The target is a VapC family toxin of a type II toxin-antitoxin system from Acidobacteriota: MSILLDTHVFIWAIGGENRLSKTARTLLEDPDEIIFLSAASSWEIAIKWSKGALDLPGNPGTFIPEAIAAARISKLSITIRDSCYVADLPFHHKDPFDRLLIAQAQANDLRIFTNDRSFKKYDVDVFWV

The starting antibody Fv, with heavy (H:) and light (L:) chains each numbered sequentially and target residues left unprefixed: VH: EVQLVESGGGLIQPGGSLRLSCVVSGFTVSDNFMSWIRQAPGKGLEWVSVILSDSIALYADSVKGRFTISRDSSQNTLYLQMNSLRAEDTAVYYCARRVGKFDAWGQGTLVTVSS VL: DIQMTQSPSPLSASVGDRVTITCQASQDIGTHLNWYQQKPGKAPKLLIHDASTLEAGVPSRFSGSGSGTDFTFTISSLQPEDIATYYCQQGYSPKTTFGGGTKVEIK

Folding the sequences together gives this model.
């Protein structure tokens, strides 16, 4: 089962990895694991950076492609089908980025790496980082 | 008090190798983006590299494939391994905290590449 | 790569003069521009980040302004201790670049 990163887990993987458990770090460094970053996460990062709420090595349009290539992280695009599937989720919380990640994980049979307890309320495989 | 102290500079022949160290105190090296920046004698500042995580780094094109940035969190130390050195690598090498803006700097260590 | 062009270089002024240094980026960098002071034999020191925000402890005679491609650094009344080389630096790209520097001297 391939891995889908929560936005904050991605940030920790590239600049705060001691915030991750040893097991999480081992899985993220395993060359046999397929790891995805959703466009939903890059969108959230871009918003936070533009408001000054997130420190990055530079603009996300240049930085994120370089970082995911260096980390061997795969891109996951958002389809219209993915975005519409959010409508079928129960209303356990309000965060539109998290809800889209859950929808994508269900549609693509992915395990979500997160430290957010809200994800455990949904029908999705969660790995606690 | 934040301090960064570089060492390991010296005189080396072209094609040689050298490893620079930067010992950090007052903050944790692994909690920060850490960079190397160099300044050739009488010239301006040039960014060299940034470490993002233990396995992920970015490099200036002029040093890519020859230089390797790394760190040891247990010793709170940043490293720059410099291989295949060239005369144009002659510079004072600074370690600096962050990328994007460099809010703390070491005193620098001089690397001279000459026959 | 984003090229940063500083002017003037060098600059001579008298104590008490208003000193103005300009920095031009080869593309729009928003406000992601920083200014550094480097005294002879010393490491650079960050004075201003994000075009206009002074670092803590930096005297108020220093200021910065601008956005996009054109930026200005000003010393409102030059002091003897301000003899240094001043650098602009763009933080917009992960491959950050510096201006060529402006050496400020007392005439």

All structures here are models, and every effect on binding is a computed estimate that no experiment has tested.

## Variant 1: H:L58 and H:R98

With H:L58->V in CDR-H2 and H:R98->I in CDR-H3, the antibody is predicted to bind far worse than the starting design. In the parent, H:L58 only grazes E66, while H:R98 forms a salt bridge with D55. Isoleucine cannot make that bridge, but the variant has no reliable docked structure to inspect, and the loss cannot be assigned to either replacement.

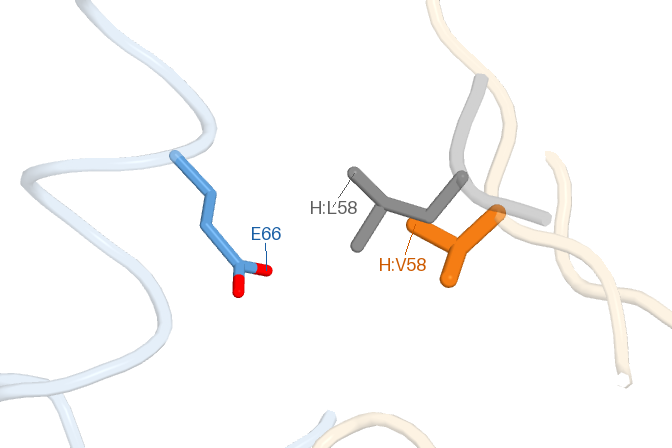
H:L58->V near E66, with the old side chain in gray, the new one in orange and the target in blue. Dashes in these pictures mark polar contacts in a single prediction; the text counts only contacts that most of the models share.

## Variant 2: H:V99

H:V99->T, in CDR-H3, is predicted to boost binding. Valine lies against P57, whereas threonine, similar in shape but bearing a hydroxyl, rests on D55, where a polar group plausibly fits better. Nonpolar contacts also appear elsewhere: H:L52 reaches A67, H:I56 reaches A70, and H:R98 settles against P57. This variant becomes the parent.

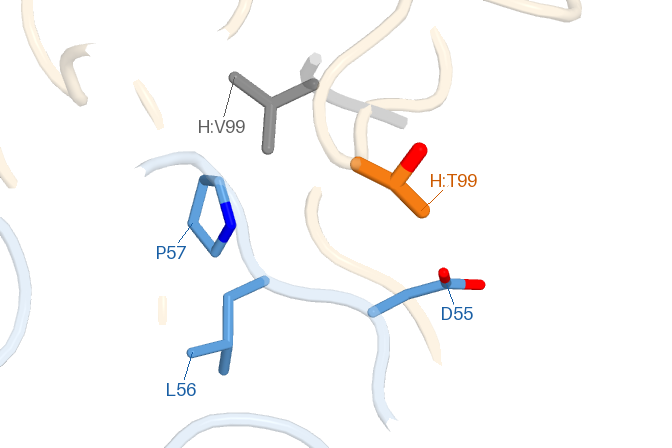
H:V99->T with target residues D55, L56 and P57.

## Variant 3: L:P94

By the model, L:P94->L in CDR-L3 makes the antibody much less likely to bind. Proline sits against T62 and F63, while leucine touches P57, F63 and E66. L:Y92 gains contact with T62, but H:L52 loses F63 and H:L58 loses E66. Hydrophobicity alone is evidently not enough here, and the compact ring may hold the loop in a shape that lets both chains meet this helix.

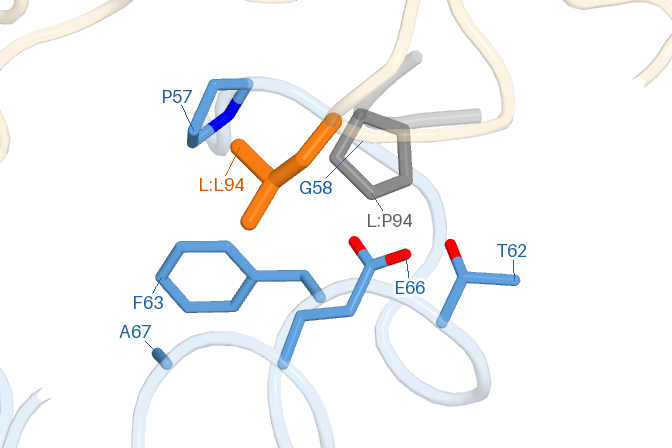
L:P94->L among P57, G58, T62, F63, E66 and A67.

## Variant 4: H:T99 and L:Y92

Combining H:T99->N with L:Y92->K, in the two CDR3 loops, gives a variant that is inferior by the score. Asparagine leaves D55 and only brushes L56. Lysine keeps tyrosine's contact with N59, including the hydrogen bond between main chains, and adds a backbone hydrogen bond to T62. H:F33 picks up L56, and H:L52 bonds to G15 through the main chain. These gains may not make up for losing the D55 contact or the aromatic ring, though the two effects cannot be separated.

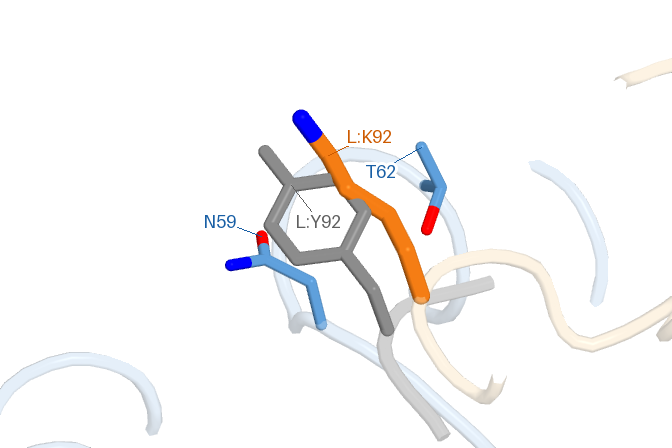
L:Y92->K beside N59 and T62.

## Variant 5: L:P94

L:P94->N is predicted to diminish binding severely. The parent's proline covers T62 and F63, but with asparagine the model finds no convincing placement for the antibody. Since both a nonpolar and a polar substitute fare badly, the likely requirement is proline's own shape and backbone restraint.

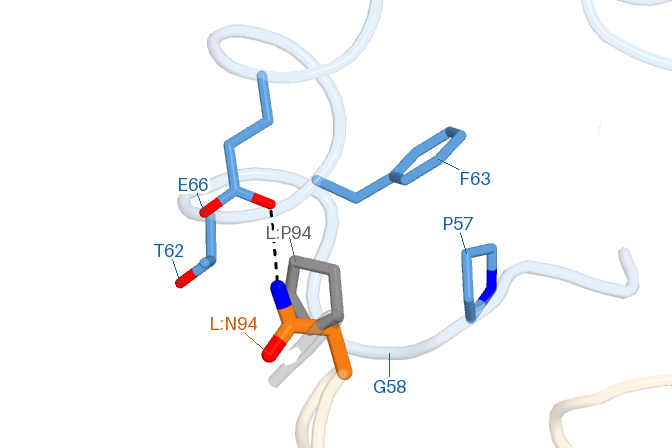
L:P94->N with P57, G58, T62, F63 and E66.

## Variant 6: H:D54

Making H:D54->I in CDR-H2 leaves predicted binding about the same. Aspartate puts a negative charge close to E17, and isoleucine removes it while keeping both the contact and the backbone hydrogen bond. H:S53 gains I14, and H:L58 loses E66. The charge repulsion seems to cost little, or its relief is offset, and the parent is retained.

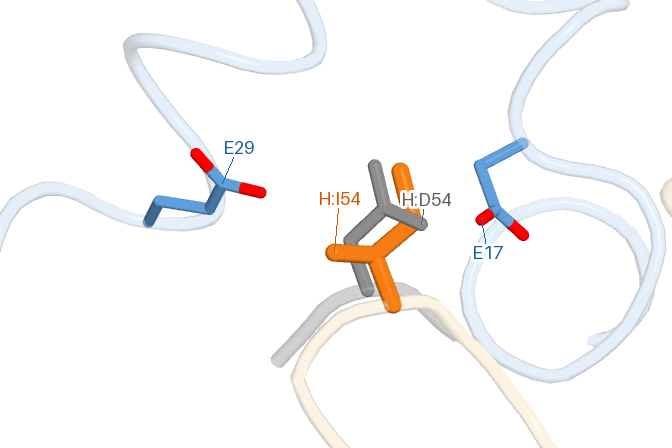
H:D54->I near E17 and E29.

## Variant 7: H:L52

The antibody carrying H:L52->P in CDR-H2 is predicted to bind worse. Leucine spans a hydrophobic patch formed by I14, F63 and A67, of which proline keeps only F63, while adding a main-chain hydrogen bond to G15. H:S53 and H:I56 take up I14, but H:D54 lets go of E17 and H:I56 of A70. Proline probably covers the patch less well and shifts the loop.

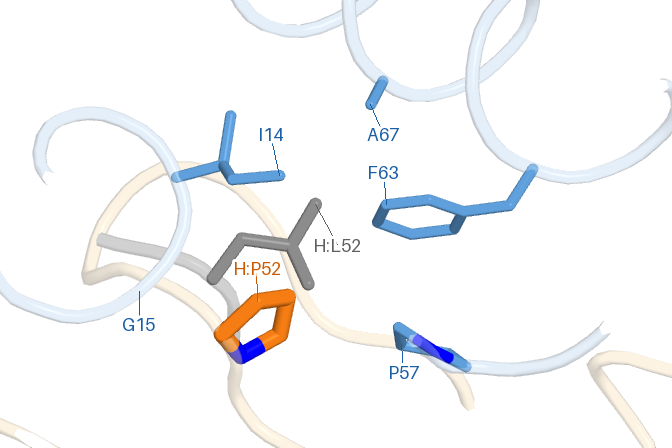
H:L52->P with I14, G15, P57, F63 and A67.

## Variant 8: H:L58 and L:K95

H:L58->N in CDR-H2, together with L:K95->N in CDR-L3, is less likely to bind, by the model. In the parent, the leucine lies against F63 and E66 and the lysine just reaches E66, but neither asparagine keeps a stable contact. H:L52 trades A67 for P57 and H:D54 loses E17, although H:S30 gains a hydrogen bond to N18. Losing either the nonpolar cover on F63 or the positive charge near E66 could be responsible.

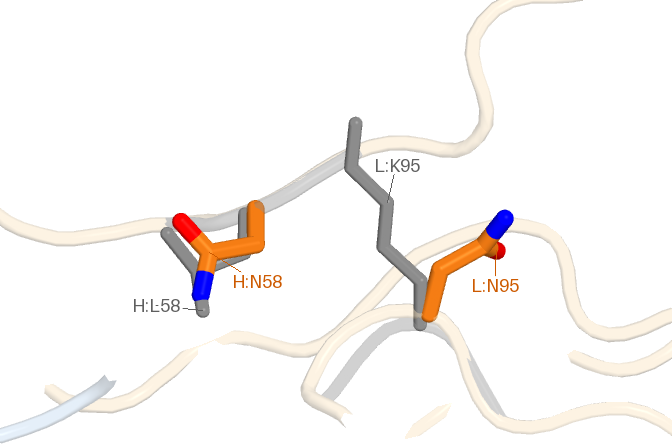
H:L58->N and L:K95->N, with the old binder overlaid on the new pose and no target residue near enough to draw.

## Variant 9: L:H32

In CDR-L1, L:H32->N proves superior by the score. Histidine rests against W49, whereas asparagine makes only glancing contact with W49 and N59. The gains lie in CDR-L3, where L:Y92 now touches T62 and forms a backbone hydrogen bond to it, and L:P94 reaches E66. The benefit may therefore be indirect, though the contacts do not show how it arises. The replacement is carried forward.

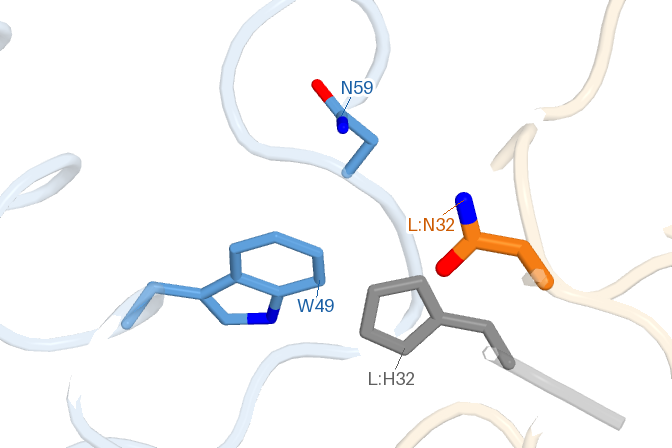
L:H32->N next to W49 and N59.

## Variant 10: H:S55

H:S55->R, in CDR-H2, makes no appreciable difference to predicted binding. Serine and arginine both lie against E29. The opposite charges might be expected to pair, but no salt bridge appears in the model, and serine stays.

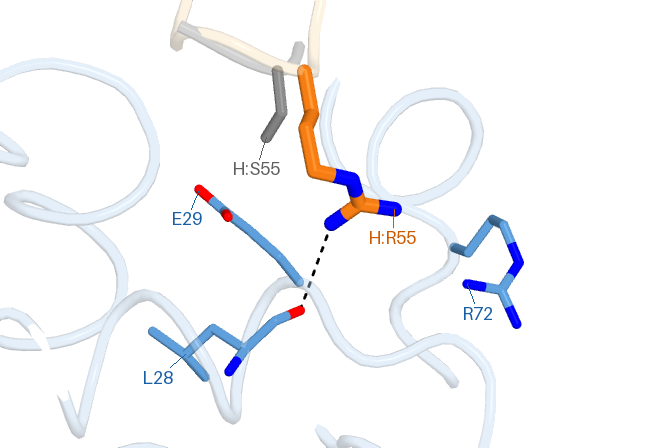
H:S55->R with L28, E29 and R72.

## Variant 11: H:I56 and H:R98

Pairing H:I56->V in CDR-H2 with H:R98->Q in CDR-H3 yields a design predicted to bind better. The shorter valine keeps isoleucine's contacts with A70 and A71. Glutamine lies against P57, as the parent's arginine does, and adds a hydrogen bond to its backbone, a natural role for an amide. H:F33 extends to L56 and F63, and L:P94 to P57, suggesting a closer fit around this target loop. Neither replacement is tested alone, so the credit is shared, and both enter the parent.

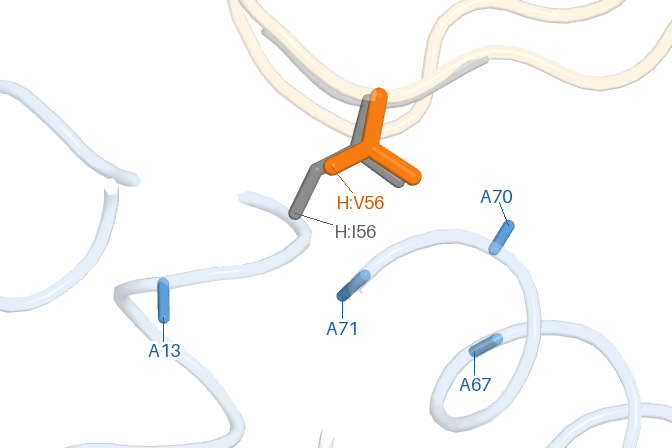
H:I56->V with A13, A67, A70 and A71.

## Variant 12: L:G30

With L:G30->S in CDR-L1, the score is essentially unchanged. Neither residue makes lasting contact with the target, which probably explains the tolerance. A hydrogen bond appears elsewhere, between H:S55 and E29, without an evident benefit. The parent keeps its glycine.

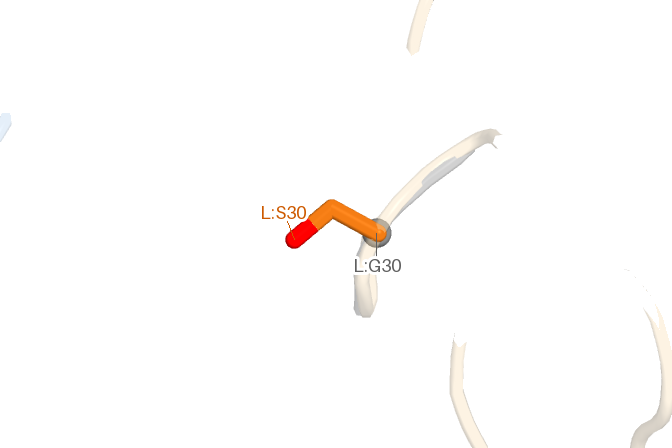
L:G30->S, with no target residue close enough to be drawn.

## Variant 13: H:F33

H:F33->L, in CDR-H1, is predicted to diminish binding sharply. The phenylalanine ring touches I14, G15, L56, P57 and F63, bridging separate stretches of the target, while leucine reaches only P57. The hydrogen bond from H:Q98 to the P57 backbone also disappears. This site appears to need the broad, flat ring, both to cover its surface and to support neighboring contacts.

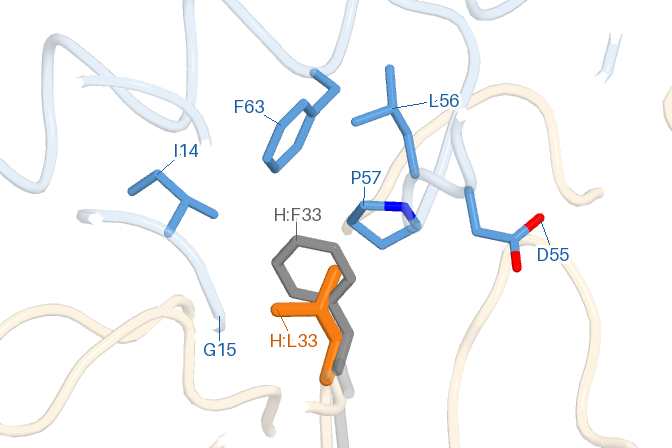
H:F33->L among I14, G15, D55, L56, P57 and F63.

## Variant 14: L:N32

By the model, L:N32->Y in CDR-L1 is about as likely to bind as the parent. Tyrosine replaces asparagine's light touch on W49 and N59 with firmer contact against W49. A large ring is thus tolerated, so size alone cannot explain the earlier gain over histidine, and covering W49 brings no clear reward. Asparagine remains.

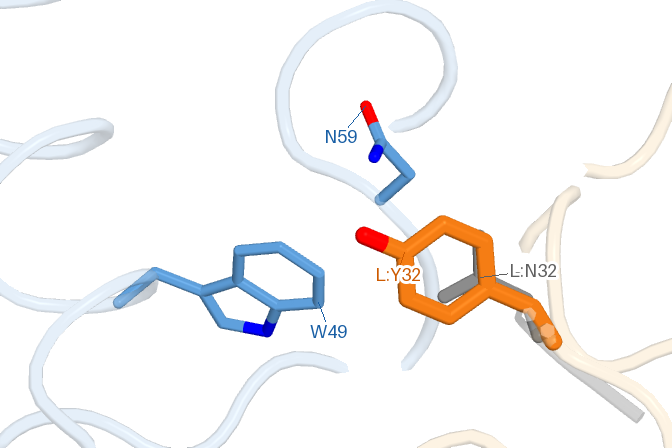
L:N32->Y beside W49 and N59.

## Variant 15: H:S53 and L:S93

The combination of H:S53->D in CDR-H2 and L:S93->W in CDR-L3 is far inferior by the score. Aspartate leaves serine's place against E17 to touch A13 and form a salt bridge with R25, and neighboring H:D54 loses E17 altogether. Tryptophan presses against T62 and E66, where serine only skims P57, G58 and T62. The added acid may push CDR-H2 away from E17, or the bulky ring may disturb the fit of CDR-L3. The pair does not distinguish these explanations.

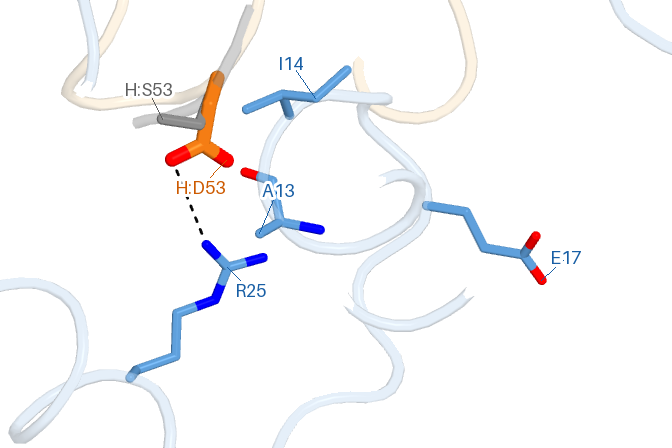
H:S53->D with A13, I14, E17 and R25.

## Variant 16: H:T99

H:T99->S, in CDR-H3, has no clear effect on predicted binding. Serine rests against D55 just as threonine does. The methyl group therefore seems dispensable, consistent with a preference for a small hydroxyl side chain here. The parent is kept.

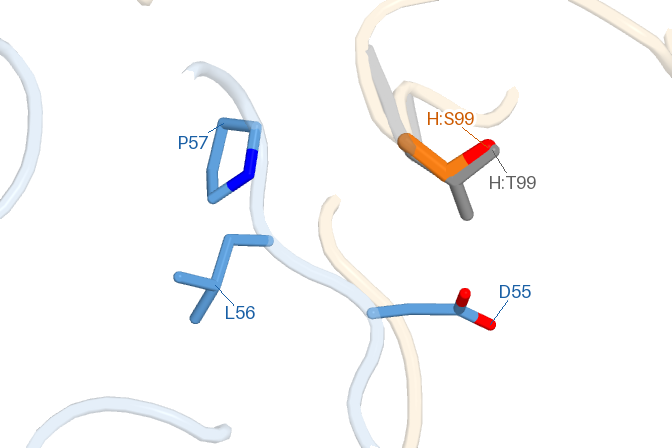
H:T99->S with D55, L56 and P57.

## What the predictions favor

The best design is variant 11, which carries H:I56->V, H:R98->Q, H:V99->T and L:H32->N. It is predicted to bind far better than the start, and its interface is modeled with confidence.

Its sequence: VH: EVQLVESGGGLIQPGGSLRLSCVVSGFTVSDNFMSWIRQAPGKGLEWVSVILSDSVALYADSVKGRFTISRDSSQNTLYLQMNSLRAEDTAVYYCARQTGKFDAWGQGTLVTVSS VL: DIQMTQSPSPLSASVGDRVTITCQASQDIGTNLNWYQQKPGKAPKLLIHDASTLEAGVPSRFSGSGSGTDFTFTISSLQPEDIATYYCQQGYSPKTTFGGGTKVEIK

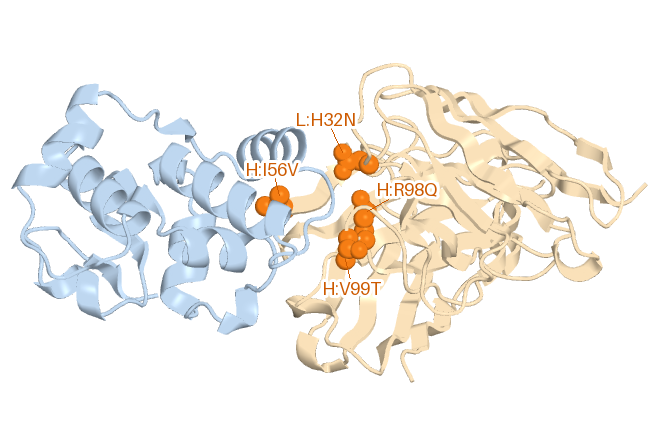
The final complex, with the target in pale blue, the binder in pale orange and the side chains that differ from the start as orange spheres.

The predictions favor close-fitting nonpolar side chains over the surface around P57 and F63: phenylalanine at H:33, proline at L:94 and leucine at H:52, with valine at H:56 covering A70 and A71. Along the target loop from D55 to N59, they favor neutral polar groups and backbone hydrogen bonds. Threonine or serine at H:99 meets D55, H:G100 bonds to L56, H:Q98 to P57, and L:Y92 to N59 and nearby T62. Asparagine or tyrosine serves at L:32, beside W49.

At another edge, E17 is held by a salt bridge from framework residue H:R71 and a backbone hydrogen bond with H:D54, while H:S30 bonds to N18. Removing the negative charge at H:54 or adding a positive one at H:55 brings no predicted gain. The clearest things to avoid are shrinking H:F33, replacing L:P94 and putting proline at H:52. Shortening H:L58 and the other changes that lose only in pairs deserve caution, though their individual effects remain unresolved.